# Substitutions in a nanobody against a DUF6894 protein

The target is a DUF6894 domain-containing protein from Rubellimicrobium rubrum.

Target sequence: MPRYFFNIEDDRHLSDQVGVVLPDLEAARVTAVATSGAIIKDHAKRFWPDPNWKMRVTDEQGSIVCDLSFTGTVGAS

Starting nanobody, numbered sequentially along the chain: EVQLVESGGGLVQAGESLRLSCAASGSISIGFIVGWYRQPPGKQREGVAAINLFGGTKYAESVKGRFAISKANAKNTVYLQMNSLRPEDTAVYYCKVDTWSADYWGQGTQVTVSS

Computed backbone of the complex, before any changes:
């Protein structure tokens, strides 16, 4: 089963140098969505100072499996 | 923000086991990557084991098969089970938590393995 790496592509550029073995590309993409949602939920207060969340999933060859982004805007006042 | 407290170190004889704990203080759960590092006497700090948010693990070759990293998300705690300890495992063991906002280090716990 392939290994996939789940990288955070914000100012920190957190690189997943460990990775996780998953059955296929579909499993990797589902995992990316579920995990991004959980992280955003857990750290809701940190989102609004920089209302962007980006994750890039790669395979062992460095090919992009998916890119996710979650953004927000505040109303003018 | 996040304080890390290691525990479980001590003096043991070769062949015995120890379990280290790293508890995160504060309001956030276990970070993106959590690792254990060690600094043997007179040597540079080296990586021992890491676990990511997805349950993936990585080990230094010298400890593979003897050490096991695990985490308890509900307790905000990471463990390092150290089996078949050898005198060369003697070191100060540190946990490190990489979050998307910052990296945090514990103060270290001493492990001494006598022959």
């Amino acid at each position: 089963m392939p290994r996939y790496f789940f990288n955070i592509e914000d100012d920190r550029h957190l690189s997943d140098q460990v990775g996780v073995v998953l059955p296929d590309l579909e499993a990797a993409r589902v995992t990316a969505v579920a995990t991004s949602g959980a992280i955003i939920k857990d750290h809701a207060k940190r989102f609004w100072p920089d209302p962007n969340w980006k994750m890039r999933v790669t395979d062992e060859q460095g090919s992009i499996v998916c890119d996710l982004s979650f953004t927000g805007t505040v109303g003018a006042s | 923000e996040v304080q890390l407290v290691e525990s479980g170190g001590g003096l043991v004889q070769a062949g015995e086991s120890l379990r280290l704990s790293c508890a995160a203080s504060g309001s956030i759960s276990i970070g993106f990557i959590v690792g254990w590092y060690r600094q043997p006497p007179g040597k540079q700090r080296e990586g021992v084991a890491a676990i990511n948010l997805f349950g993936g693990t990585k080990y230094a070759e010298s400890v593979k098969g003897r050490f096991a990293i695990s985490k308890a998300n509900a307790k905000n705690t990471v463990y390092l089970q150290m089996n078949s300890l050898r005198p060369e495992d003697t070191a100060v063991y540190y946990c490190k938590v990489d979050t998307w906002s910052a990296d945090y280090w514990g103060q270290g716990t001493q492990v001494t393995v006598s022959s």

All structures and binding effects here are model predictions, so experiments might show something different.

1. In the starting nanobody, our first reference, CDR2 residue F54 rests against target F6, V20, T31 and T35, while G56 grazes target V18, G19 and V20. Does F54L+G56D make this binder stickier?

Prediction: No, less sticky. No reliable binding arrangement emerges. Losing the ring or placing a charge beside the target's valines could be responsible.

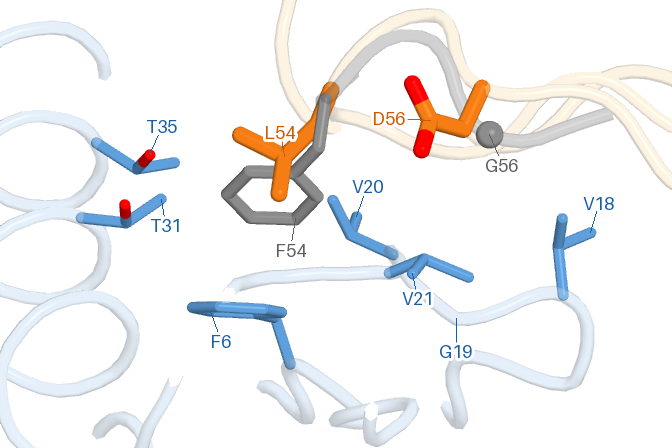
F54L+G56D near target F6, V18, V20 and T35, with old side chains gray, new ones orange and target residues blue. Here and below, any dashes link polar atoms that lie close in one sampled model; some don't hold up in repeat predictions, and the text doesn't count them.

2. Like binder G56, CDR3 residues D98 and S101 make only glancing contact, D98 with target L14 and S101 with target R12 and R46. Tighter or looser binding after G56Y+D98W+S101Y?

Prediction: Looser. The nanobody's placement becomes uncertain, perhaps because at least one of the bulky rings lacks room.

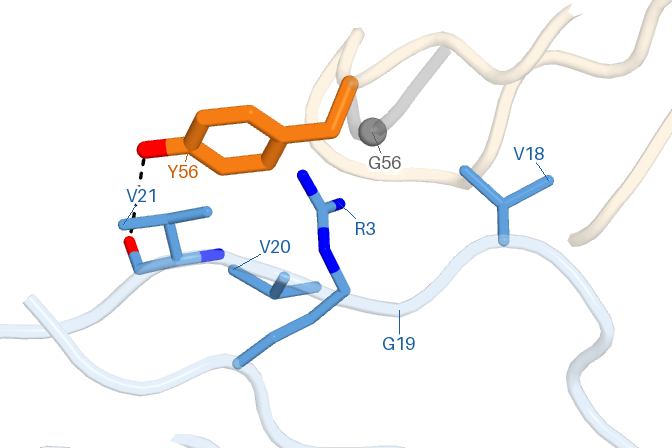
G56Y beside target R3, V18, G19 and V20.

3. Binder F54 sits by target F6 and V20, W100 leans on target L14, I39 and H43, and S101 skims target R12 and R46. Does F54H+W100L+S101D cost us anything in binding?

Prediction: No cost; binding holds, and the reference stays. H54 hydrogen-bonds to target T35, L100 meets target I8, H43 and W53, and D101 forms a salt bridge with target R46. The polar gains may offset the loss of hydrophobic surface.

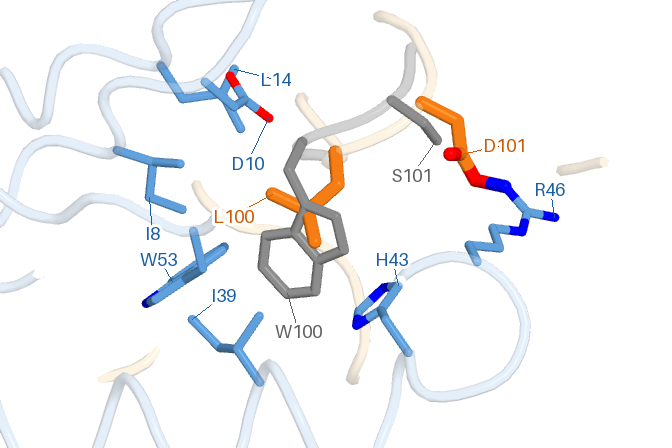
W100L+S101D with target I8, H43, R46 and W53.

4. In CDR3, T99 makes a backbone hydrogen bond to target R12, which binder A102 only brushes. Is the effect of T99S+A102P on affinity positive, negative or null?

Prediction: Null, so neither substitution is kept. S99 lacks the bond and just reaches target L14, while P102 has no lasting partner. The contacts do not explain why the loss is tolerated.

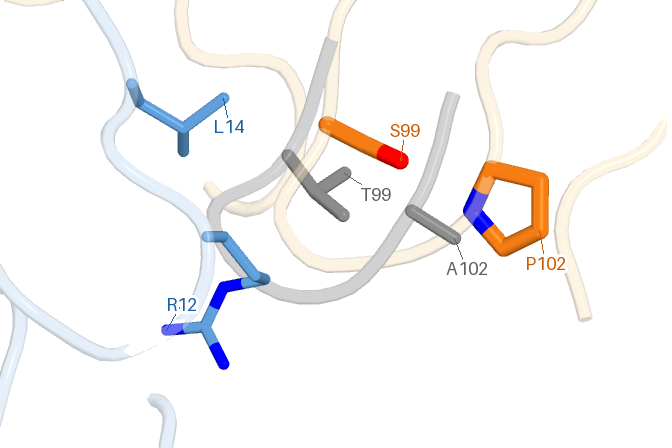
T99S+A102P near target R12 and L14.

5. CDR2 residue N52 hydrogen-bonds to target D16 and the backbone of target G19, and lies against target V18. Is the N52F variant a better, worse or equivalent binder?

Prediction: A worse binder, with no dependable pose. A phenyl ring cannot replace the amide's hydrogen bonds, which probably anchor this target loop.

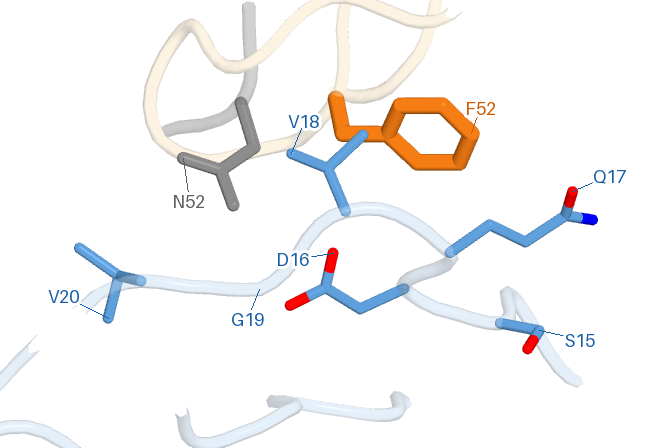
N52F beside target D16, V18 and G19.

6. CDR1 residue F32 nestles against target I8, L14 and D16. What is the net effect of F32N on binding?

Prediction: A net loss, and the complex is poorly defined. A small polar amide is probably an inadequate cover for hydrophobic target I8 and L14.

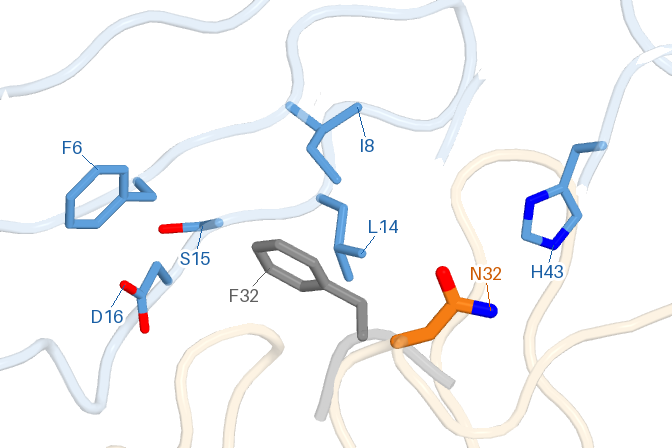
F32N with target F6, I8, L14 and D16.

7. CDR1 residue S29 hydrogen-bonds to target D42, binder N52 holds target D16 and G19, and binder S101 lightly touches target R12 and R46. Does S29T+N52H+S101G make the binder stickier?

Prediction: No, less sticky, with no clear placement. Variant 5 makes N52H a suspect, since histidine may not reproduce the amide's bonding geometry, but its effect is not isolated.

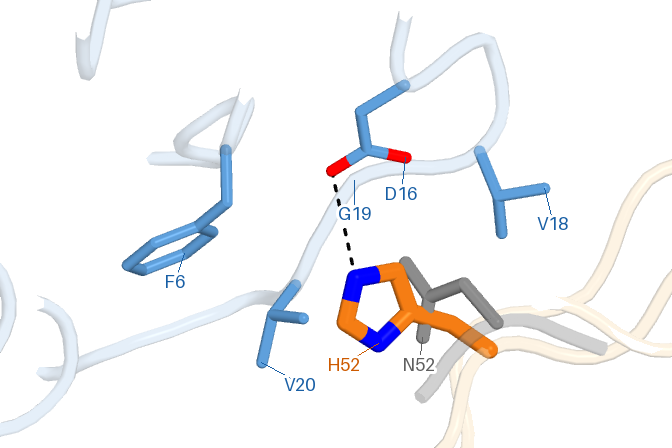
N52H near target D16, V18 and G19.

8. Binder D98 grazes target L14, while W100 lies across target L14, I39 and H43. Tighter or looser binding after D98E+W100R?

Prediction: Tighter, and this becomes the reference. R100 forms a salt bridge with target D10 and rests on target L14 and W53, whereas E98 has no steady partner. Elsewhere, binder T57 gains a backbone hydrogen bond to target R3, and F54 trades target T31 for M55. Arginine plausibly suits this site by combining a partly nonpolar stem with a charged tip, though E98 may also contribute.

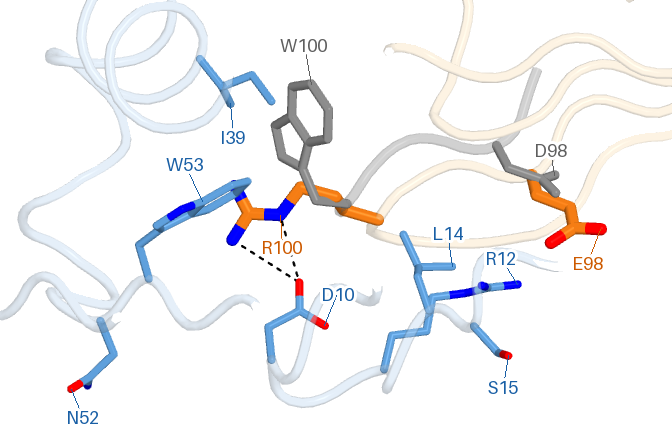
D98E+W100R with target D10, R12, L14 and W53.

9. Binder G56 makes only faint contact with target V18, G19 and V20. Does G56L cost us anything in binding?

Prediction: Yes, a great deal of binding is lost, and no trustworthy pose remains. Glycine may allow a close approach, or a CDR2 turn, that a side chain disrupts. That would also fit variants 1 and 2.

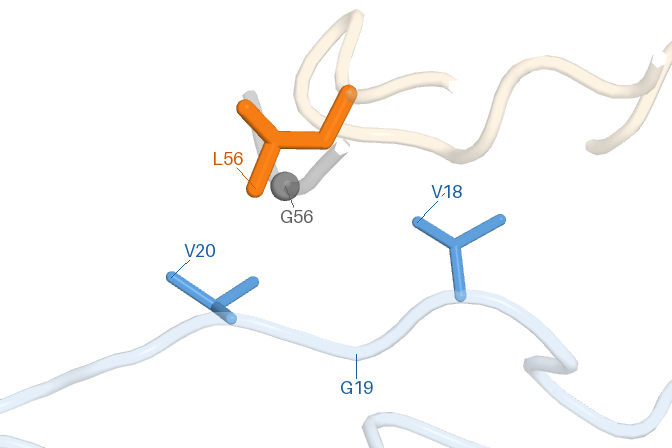
G56L beside target V18, G19 and V20.

10. In CDR2, L53 touches target I39, F54 meets target F6, V20, T35 and M55, and G56 skirts the target's V18–V20 stretch. Is the effect of L53I+F54H+G56S on affinity positive, negative or null?

Prediction: Strongly negative. The interface cannot be placed reliably. Even serine may be too much at position 56, although the other substitutions confound that reading.

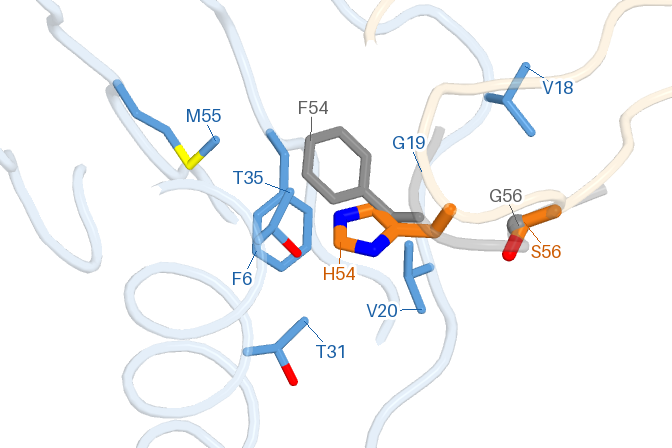
F54H+G56S near target F6, G19, V20 and T35.

11. Binder L53 contacts target I39, and F54 occupies the patch around target F6 and T35. With G56 retained, does L53I+F54H give a better, worse or equivalent binder?

Prediction: A worse binder, with no settled pose to explain why. The loss is smaller than in variant 10, suggesting that G56S adds harm of its own there.

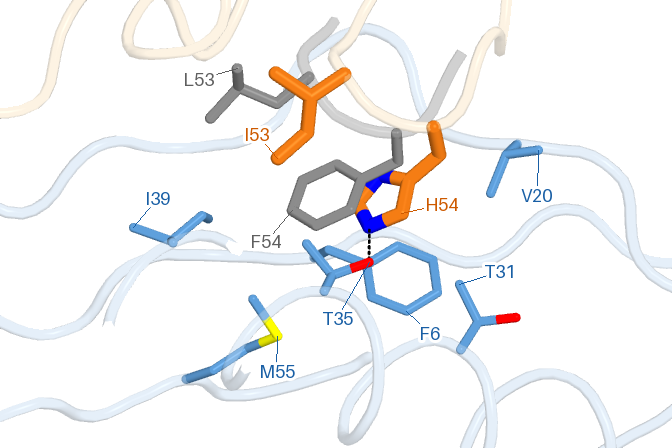
L53I+F54H with target F6, V20, T35 and I39.

12. Binder F54 touches target F6, V20, T35 and M55, while S101 now brushes only target R12. What is the net effect of F54H+S101D?

Prediction: A net loss in binding. H54 hydrogen-bonds to target T35 and D101 pairs with target R46. However, binder T57 loses its bond to target R3, and R100 leaves target L14. These losses may outweigh the gains.

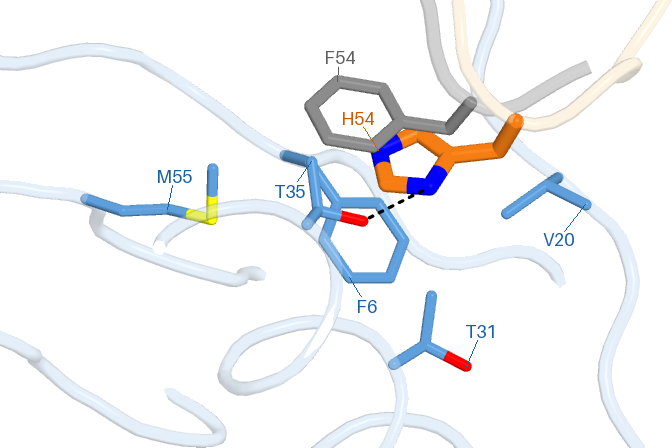
F54H among target F6, V20, T31, T35 and M55.

13. Binder F32 covers target I8, L14, S15 and D16, L53 meets target I39, and F54 adjoins target F6 and T35. Does F32L+L53F+F54Y make the binder stickier?

Prediction: No, far less sticky, and the binding geometry is unresolved. Removing the ring at position 32 while enlarging two CDR2 side chains may leave a gap in one place and crowding in another.

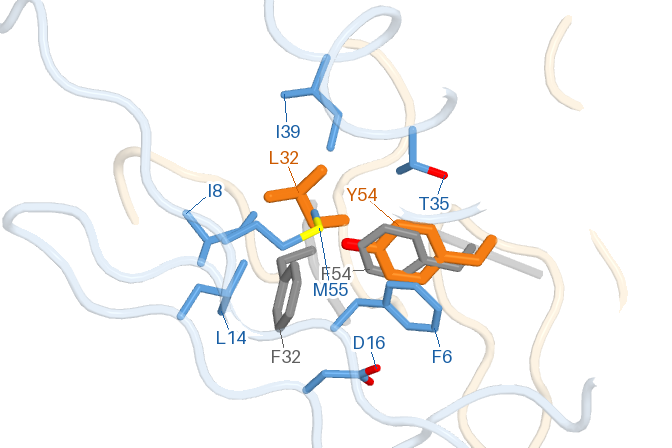
F32L+F54Y near target F6, I8, L14 and T35.

14. Neither G31 in CDR1 nor E98 in CDR3 keeps a steady hold on the target. Tighter or looser binding after G31A+E98D?

Prediction: Neither, really, and the reference stands. A31 and D98 also lack stable contacts. Since position 98 reverts without evident cost, W100R is the likelier source of the gain in variant 8.

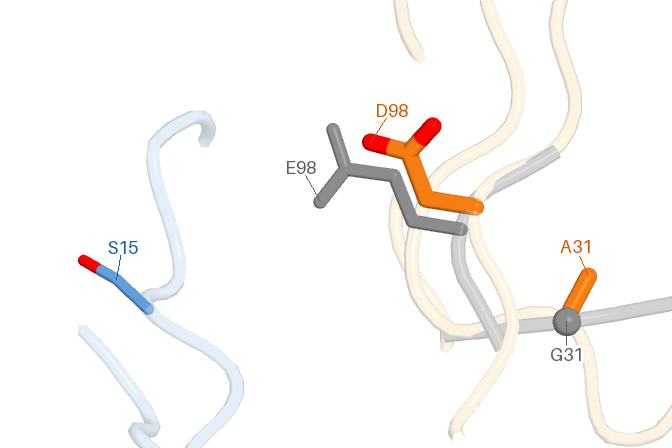
G31A+E98D with target S15.

15. Binder G31 has no regular partner, L53 leans on target I39, and S101 grazes target R12. Does G31P+L53I+S101D cost us anything in binding?

Prediction: No, it gains binding and becomes the reference. D101 forms a salt bridge with target R46 and a hydrogen bond with target H43, while I53 rests on target T35. P31 has no lasting contact, but its neighbour I30 gains a backbone hydrogen bond to target D42. Proline may steady CDR1 while aspartate complements the target's positive charge, though no single substitution can take the credit.

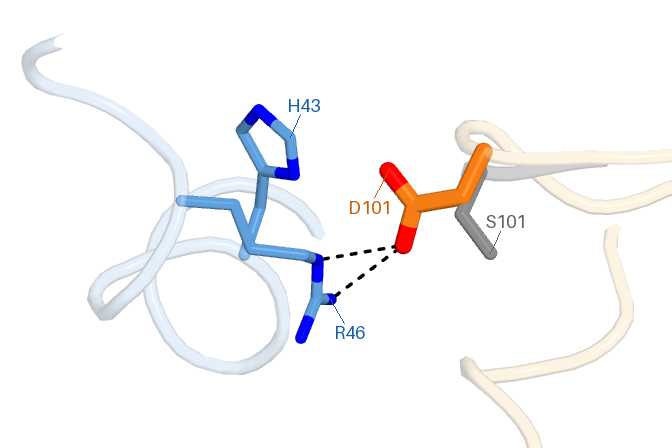
S101D beside target H43 and R46, with the old binder laid onto the new pose.

16. Binder F54 now lies against target F6, V20, T31 and T35. Is the effect of F54H alone on affinity positive, negative or null?

Prediction: Positive, giving a new reference. H54 keeps those neighbours and adds a hydrogen bond to target T35, while binder I53 gains contact with target I39. A polar ring seems suited to this mix of hydrophobic residues and threonines. Variants 3, 10, 11 and 12 carry F54H without improving, so its benefit probably depends on the surrounding residues.

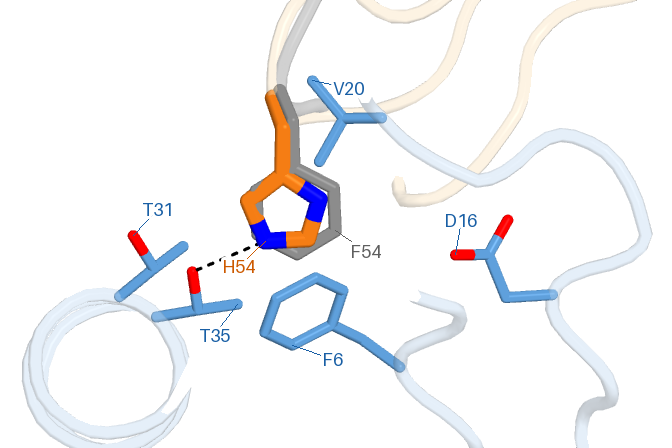
F54H with target F6, V20, T31 and T35.

17. Binder F32 spans target F6, I8, L14, D16 and I39, and I53 touches target T35 and I39. Does F32L+I53L give a better, worse or equivalent binder?

Prediction: A far worse binder. Each leucine retains only target I39. Binder N52 also loses its bond to target D16, and I30 loses contact with target I39. Together with variants 6 and 13, this suggests that the F32 ring supports the wider interface, although I53L may share the blame.

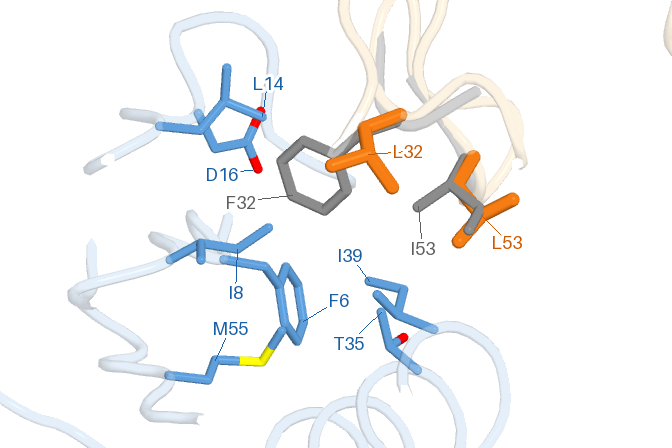
F32L+I53L among target F6, I8, L14, D16, T35 and I39.

The best design overall is variant 16, which carries G31P+L53I+F54H+D98E+W100R+S101D. It is predicted to bind far better than the starting nanobody, through a confidently modelled interface.

Final sequence: EVQLVESGGGLVQAGESLRLSCAASGSISIPFIVGWYRQPPGKQREGVAAINIHGGTKYAESVKGRFAISKANAKNTVYLQMNSLRPEDTAVYYCKVETRDADYWGQGTQVTVSS

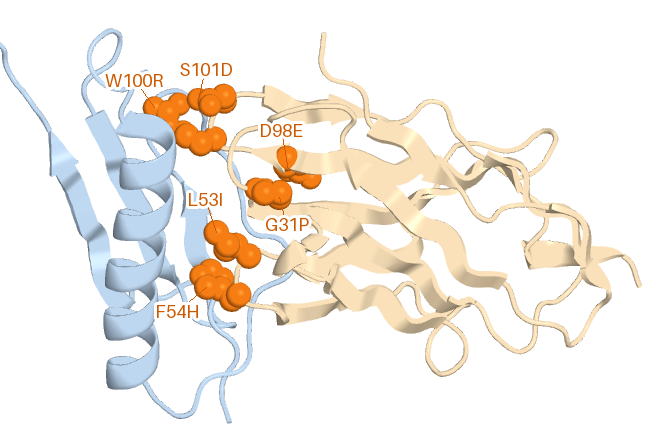
The whole final complex, with the target pale blue, the binder pale orange and side chains that differ from the start as orange spheres.

The predictions favor a binder with aromatic F32 over target F6, I8 and L14, and the N52 amide bonded to target D16 and G19. They favor an aliphatic side chain at binder position 53 against the target helix at T35 and I39. Beside it, histidine at 54 can both fill space and hydrogen-bond, a benefit seen once P31, I53 and D101 are present.

In CDR3, the favored design matches charges: R100 with target D10, D101 with target R46, and the unchanged D103 with target R12. Binder positions 31, 98, 99 and 102 appear tolerant of modest changes. The predictions argue against shrinking F32, replacing N52 with a ring, or putting a side chain at G56.